Designing a minibinder against Cas6/Cse3/CasE

The surface our binder covers is rich in arginine and lysine, and is built from strands, a long loop and the edges of helices. It belongs to the type I-E CRISPR-associated protein Cas6/Cse3/CasE from Leucobacter. Every structure and outcome here comes from computer prediction, not from an experiment.

The target sequence is: MTYFSRFEINPQRRDSRRILANPQAMHASVLSLFPPSAAREERVLWRLDSDHPHHTLYVVSPERPDFAHLVESAGWETSPGQSLEYARFLRQVTNGSEWLFRVQANPTKAVREQKKGEGPNARGKVIPLVTEAQQVEWLLARASRSGFEVTAAPGAGADEAEDAPELRLIENREQVFFKGEAEREQRRRVTLRKSVFEGKLRVTDEDALRATLVTGLGRARSYGYGLITLRK

Our 83-residue starting binder is: MYDLEDGRWRTRPFPETGSDVEARYDPEDDDYNIYLWSGNEEVAEINDLTRAELERALALAEAEAGDVDAMELFARIARLLGR

Modelled complex:
Amino acid sequence: MTYFSRFEINPQRRDSRRILANPQAMHASVLSLFPPSAAREERVLWRLDSDHPHHTLYVVSPERPDFAHLVESAGWETSPGQSLEYARFLRQVTNGSEWLFRVQANPTKAVREQKKGEGPNARGKVIPLVTEAQQVEWLLARASRSGFEVTAAPGAGADEAEDAPELRLIENREQVFFKGEAEREQRRRVTLRKSVFEGKLRVTDEDALRATLVTGLGRARSYGYGLITLRK
Amino acid sequence: MYDLEDGRWRTRPFPETGSDVEARYDPEDDDYNIYLWSGNEEVAEINDLTRAELERALALAEAEAGDVDAMELFARIARLLGR
């Protein structure tokens, strides 16, 4: 059973500053919504949408989250978290249907190692895609396998006589934070390319898109990446 | 076969004109990724796998590698994992 949840963060609370600023801290707070055995991170997606004055946490999870502690520490007593069974919504995601979408992604390209470090110990690089053109291409290249295509807007191309994807980047920046224990020199700096897309999609494979909506698109899911939201 | 200490597995050692499937450990996130390669170009990926998910994928790959091409194997792995 999959749940889709939302929770309004009160930015005036002291604990809220930490979780709004540090994806590792937010990740820990999201995992605390579940019993420890159920909080294995492989099955939970989240995204933080900050659109002043609102800070909305979205969570997709295999179990119903318990927001009581988070309401007390970082929320509004009058705004408890809300959850629904995602399957009801997902049944509307049918082949040929069209939806507005939003996704926060970490666009990267893997590099195959060129015979360096022969043997099993070599590791290839993952390079962030930093330009808007690379990020758009990254998304479009993954759409078909993820069960959708981005629709085309008539006359939205560079010369107005051409169509262009109904797709825009509303954010394109580095997200930088520290990971690890503060008491030991194990803290390390994490830098992720944060690309936030909005656009319109048509469903081409409902099973593939439903799977993507539950498991996420791309990498860095623990840090709030890959959760696609749909609306009409 | 996957070497957990080296964090790397692949179906074939570098086909210049063909595709292959490769699994890698990501020490930054302590998770795993699976790639579909065409030569040196990344064609597709499955990201952020847990160790349990990787082990399921490798079991399928070892059972079926050599019987299907890399693209089909990748698709079967993705289907197995619900990705």

We compare each mutant with the template, the best design so far. Mutations are always in the binder, and in each contact I name the binder's residue first and the target's second.

1. We change glutamate 5 to arginine, arginine 8 to tyrosine, arginine 24 to methionine and glutamate 28 to aspartate. Predicted binding is improved, and this becomes the template. The pose shifts, and Tyr8 packs on Arg123, where Arg8 had no steady partner. Met24 still rests on Gly124 but loses a hydrogen bond to Val111. Asp28 salt-bridges to Arg219 instead of Arg188, while position 5 stays uninvolved. Removing two arginines from this basic interface may help, but no single mutation can take the credit.

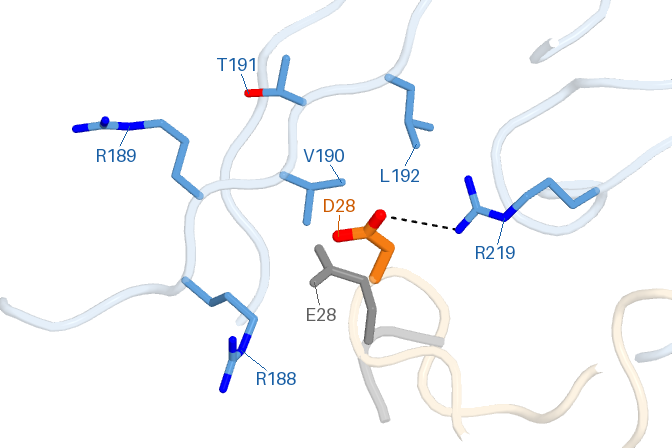
Glutamate 28 to aspartate near the target's Arg188, Val190 and Arg219, with the old side chain gray, the new one orange and target residues blue. The close-ups each come from a single predicted structure, whose polar contacts are dashed; the text goes by what most predictions agree on, which may be fewer bonds.

2. Next come tyrosine 8 to phenylalanine, glutamate 22 to arginine, proline 27 to leucine and aspartate 48 to glutamate. Predicted binding is much weaker, and the model cannot place the binder reliably. In the template, Glu22 pairs with Arg112, so an arginine there might be repelled. Asp48 pairs with Arg221 and hydrogen-bonds to the backbone of Ala220 and Arg221, a fit that a longer side chain could spoil.

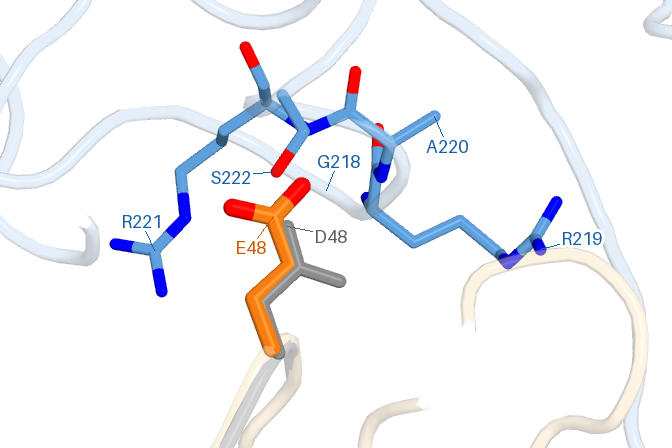
Aspartate 48 to glutamate, laid onto the template's pose, near the target's Arg219, Ala220 and Arg221.

3. We take aspartate 28 back to glutamate, with glutamate 45 to isoleucine, threonine 50 to isoleucine and arginine 83 to isoleucine. Predicted binding is sharply reduced, again without a trustworthy pose. Glu45 forms salt bridges with both Arg142 and Arg145, which isoleucine cannot do. That is a plausible cause, although Asp28 also carries contacts and we cannot separate the effects.

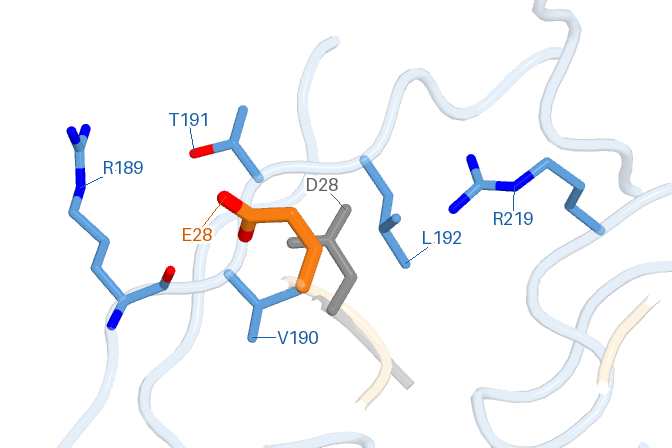
Aspartate 28 to glutamate near the target's Val190 and Arg219.

4. This mutant carries glutamate 22 to tyrosine, methionine 24 to asparagine, aspartate 29 to glutamine and arginine 83 to asparagine. It is expected to be a weaker binder. Tyr22 lies against Arg112 and Gln29 against Ala220 and Tyr223, but the old salt bridges to Arg112 and Arg219 are gone. Asn24 gains a hydrogen bond to Gly124, apparently too little to offset the losses, which include the neighboring bridge from Asp28 to Arg219.

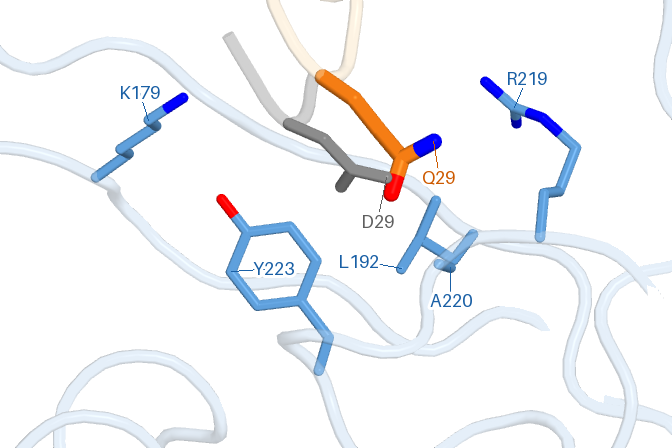
Aspartate 29 to glutamine near the target's Arg219, Ala220 and Tyr223.

5. Now we try arginine 10 to glutamine, proline 13 to arginine, aspartate 20 to serine and phenylalanine 74 to tyrosine. Predicted binding is stronger, and we adopt this template. Gln10 hydrogen-bonds to Asn121, and the like-charge encounter of Arg10 with Arg112 disappears. Where Pro13 had no stable contact, Arg13 reaches the backbone of Gly117 and Gly119. Ser20 trades a salt bridge for hydrogen bonds to Arg112 and Asn121, and Tyr74 newly packs on Arg145. Several salt bridges go, so a closer fit to the target's long loop may matter more than charge pairing.

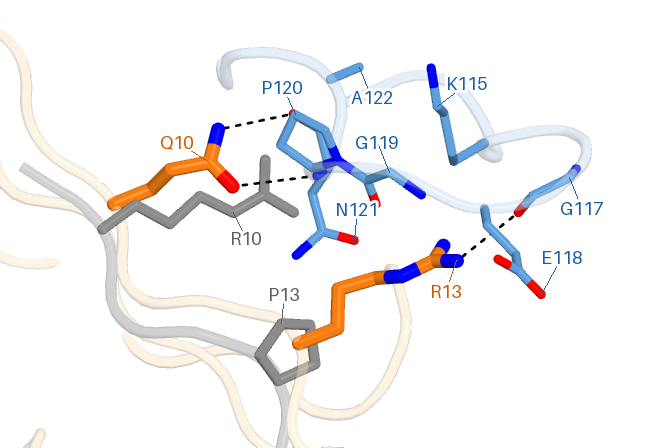
Arginine 10 to glutamine and proline 13 to arginine beside the target's Lys115, Gly117, Gly119 and Asn121.

6. Glycine 7 to isoleucine, proline 27 to leucine, tryptophan 37 to methionine and asparagine 47 to phenylalanine are together predicted to be harmful. Trp37 spans Ala110, Val111 and Arg112, whereas the slimmer Met37 covers only the first two. Phe47 keeps the old partners, and Leu27 gains backbone hydrogen bonds. Elsewhere, Arg13 loses its bonds to both loop glycines, which may add to the cost.

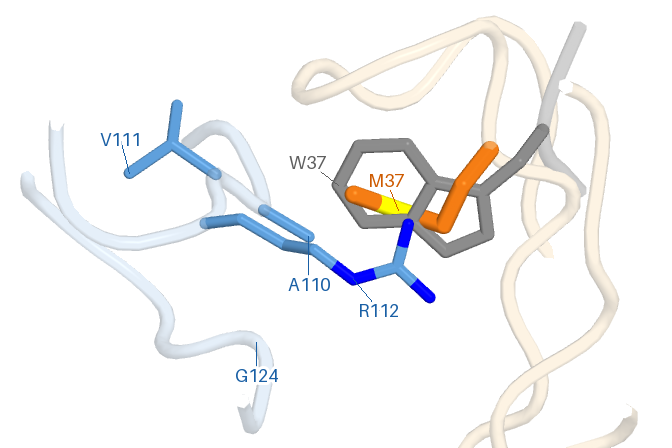
Tryptophan 37 to methionine beside the target's Ala110, Val111 and Arg112.

7. With tyrosine 8 to arginine, arginine 13 to serine, aspartate 28 to phenylalanine and tyrosine 35 to phenylalanine, predicted binding is greatly reduced. Arg8 puts a positive charge beside Arg123, where the ring used to pack. Ser13 seems too short to reach the target's loop. Phe28 touches Thr191 but gives up backbone hydrogen bonds and a salt bridge to Arg188. Phe35 preserves the packing on Ala110 and Val126, making it the least likely culprit.

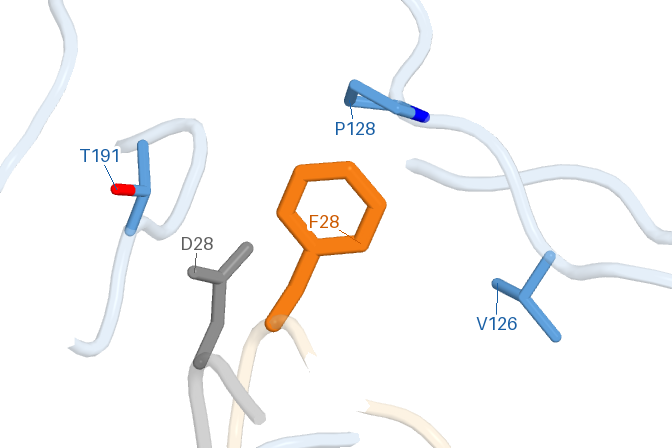
Aspartate 28 to phenylalanine, with the template laid onto the new pose, near the target's Val126, Pro128 and Thr191.

8. Aspartate 29 to threonine, on its own, is predicted to be helpful, and we carry it forward. Asp29 hydrogen-bonds to Ser222, while Thr29 packs on Ala220 and Tyr223. Nearby, Pro27 gains contacts with Lys179 and Arg188. A small, neutral side chain probably seats this binder loop better. Gln29 touched the same two target residues in mutant 4, so that packing alone does not guarantee a gain.

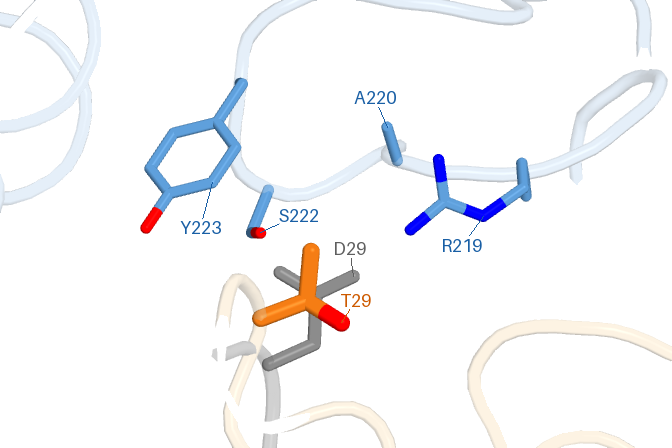
Aspartate 29 to threonine near the target's Ala220, Ser222 and Tyr223.

9. We combine glutamine 10 to glycine, glutamate 22 to valine, tyrosine 35 to aspartate and glutamate 45 to threonine. This is expected to be a far weaker binder, and no dependable pose emerges. The mutations remove side chains that hydrogen-bond to Asn121 and Gly124, the ring that covers Ala110 and Val126, and the acid that pairs with Arg142 and Arg145. Any of these losses could matter.

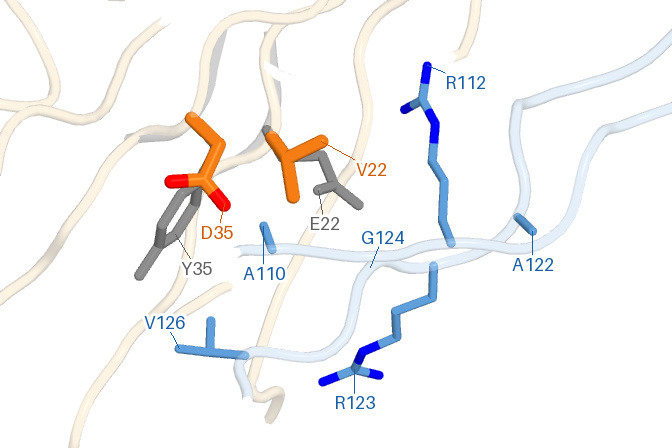
Glutamate 22 to valine and tyrosine 35 to aspartate, laid onto the template's pose, near the target's Ala110, Gly124 and Val126.

10. For aspartate 6 to glutamine, serine 20 to proline, aspartate 31 to glutamate and glutamate 42 to glycine, predicted binding is weaker. Gln6 loses the backbone hydrogen bond to Arg123. Proline has no hydroxyl, and the bonds from position 20 to Arg112 and Asn121 vanish. Glu31 keeps the salt bridge with Arg43, and Gly42 still bonds to Ala110, now through its backbone. The likelier problem is a looser hold on the target's long loop.

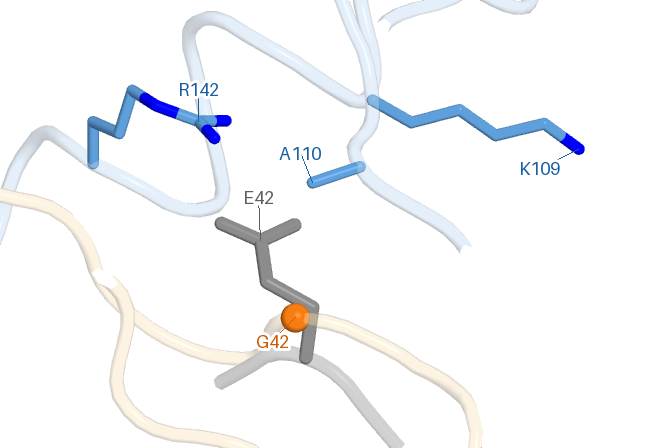
Glutamate 42 to glycine near the target's Lys109, Ala110 and Arg142.

11. Tyrosine 74 to methionine is predicted to be very harmful. The tyrosine packs on Arg145, and methionine finds no lasting contact. Hydrogen bonds from Gln10, Ser20 and Glu22 to the target's loop also disappear, so this one side chain may help position the whole binder. A flat ring suits arginine's flat tip, but Phe74 made no steady contact in the earlier templates, so the hydroxyl may matter too.

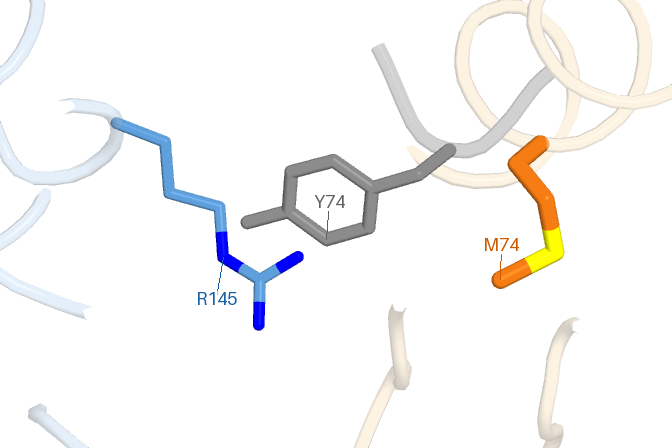
Tyrosine 74 to methionine beside the target's Arg145.

12. Here we have arginine 13 to lysine, glutamate 42 to aspartate, valine 43 to glutamate and methionine 71 to tyrosine. Predicted binding is reduced. Lys13 keeps the charge but only grazes Asn121, and the bonds to Gly117 and Gly119 are lost. This suggests that arginine's reach and multiple hydrogen-bond donors are what count. Asp42 retains its hold on Ala110, and positions 43 and 71 have little contact either way.

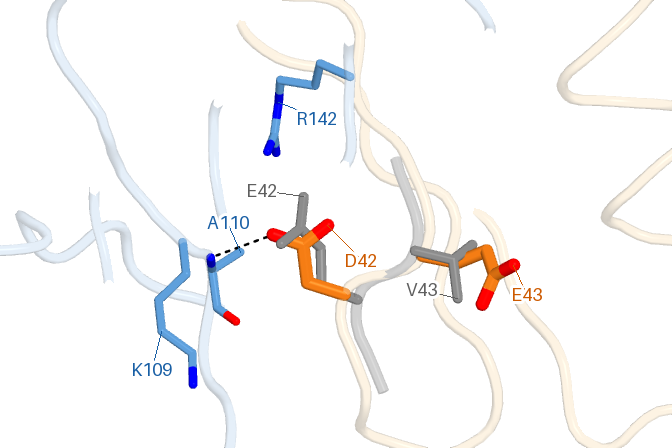
Glutamate 42 to aspartate and valine 43 to glutamate near the target's Lys109, Ala110 and Arg142.

13. We make methionine 24 to serine, aspartate 28 to glutamine, threonine 29 to isoleucine and tryptophan 37 to tyrosine. Predicted binding is much weaker, and the binder moves. Ser24 hardly reaches Val126, and Tyr37 loses the tryptophan's packing altogether. Gln28 forfeits the salt bridge to Arg188, while Ile29 keeps the threonine's partners. Shrinking two packing side chains probably contributes.

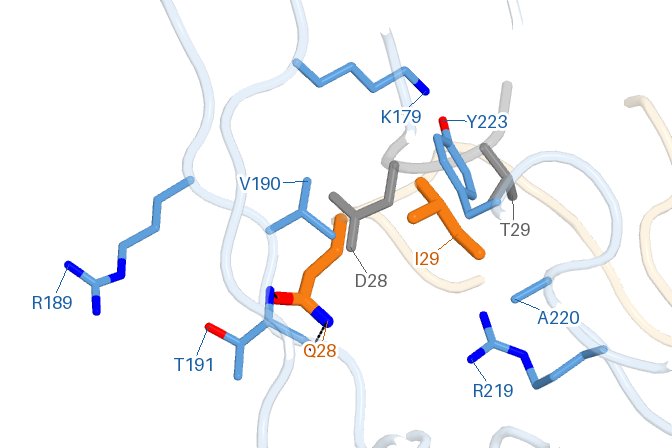
Aspartate 28 to glutamine and threonine 29 to isoleucine near the target's Lys179, Val190, Ala220 and Tyr223.

14. Arginine 13 to methionine, methionine 24 to arginine, glutamate 45 to arginine and tyrosine 74 to threonine give what is expected to be a much weaker binder. The pose shifts, and Arg24 leaves Gly124 and Val126 for Pro120. Met13 and Thr74 have no steady partners. Reversing the charge at position 45 removes both salt bridges, and losing Tyr74 may itself be costly, as it was in mutant 11.

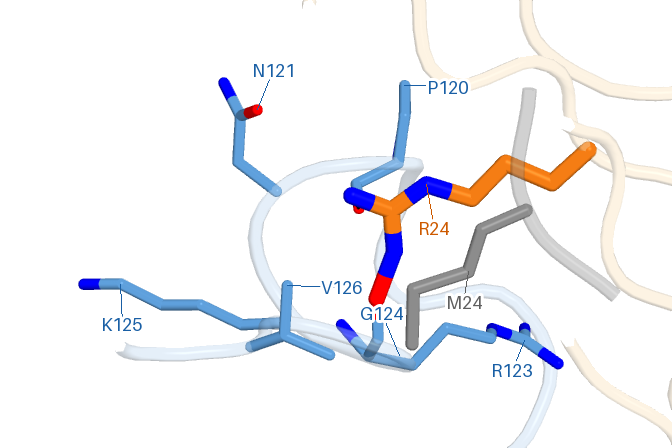
Methionine 24 to arginine near the target's Pro120, Gly124 and Val126.

15. We test proline 27 to tyrosine, tyrosine 35 to leucine, glutamate 42 to methionine and arginine 83 to methionine. Predicted binding is strongly reduced. Tyr27 bonds through its backbone to Arg188 instead of Lys179. Leu35 only brushes Ala110 and no longer covers Val126, and Met42 loses the hydrogen bond to Ala110. Met83 avoids the like charge of Arg221 but leaves Thr215. Weakened contacts around the target's Ala110 are one plausible explanation.

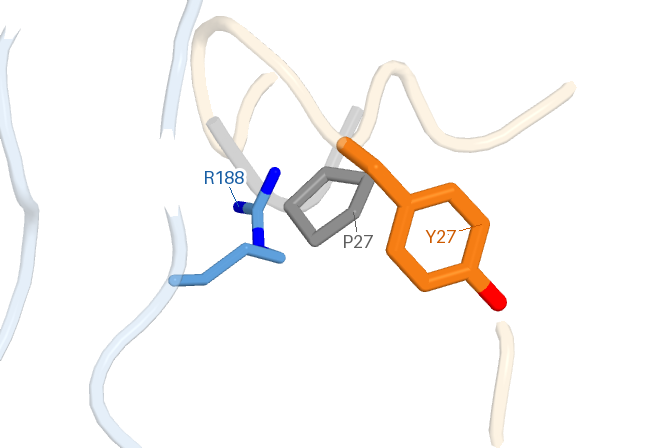
Proline 27 to tyrosine beside the target's Arg188.

The best design overall is mutant 8, which also carries the mutations of mutants 1 and 5. Its interface is confidently modelled, and its predicted binding is far stronger than that of the starting binder.

Its sequence is: MYDLRDGYWQTRRFPETGSSVEAMYDPDTDDYNIYLWSGNEEVAEINDLTRAELERALALAEAEAGDVDAMELYARIARLLGR

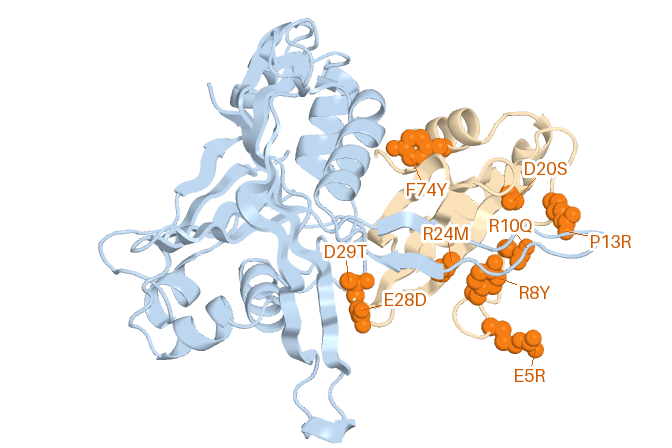
The final complex, with the target pale blue, the binder pale orange and side chains that differ from the start as orange spheres.

So what does this target want? The predictions favor acids at binder positions 26, 28, 31, 45 and 48, facing the target's basic side chains. They favor aromatic packing from Tyr8, Tyr35 and Trp37, with Met24 alongside. Along the target's long loop, they favor hydrogen bonding from Gln10, Arg13, Ser20 and Glu22. Only two preferences are isolated by single mutations: threonine over aspartate at position 29, and tyrosine over methionine at 74.

The predictions argue against shrinking the packing side chains, removing the acid at 45, or placing arginine directly against the target's arginines. They also caution against simply collecting salt bridges, since the one from Glu22 to Arg112 returns in several mutants predicted to bind more weakly.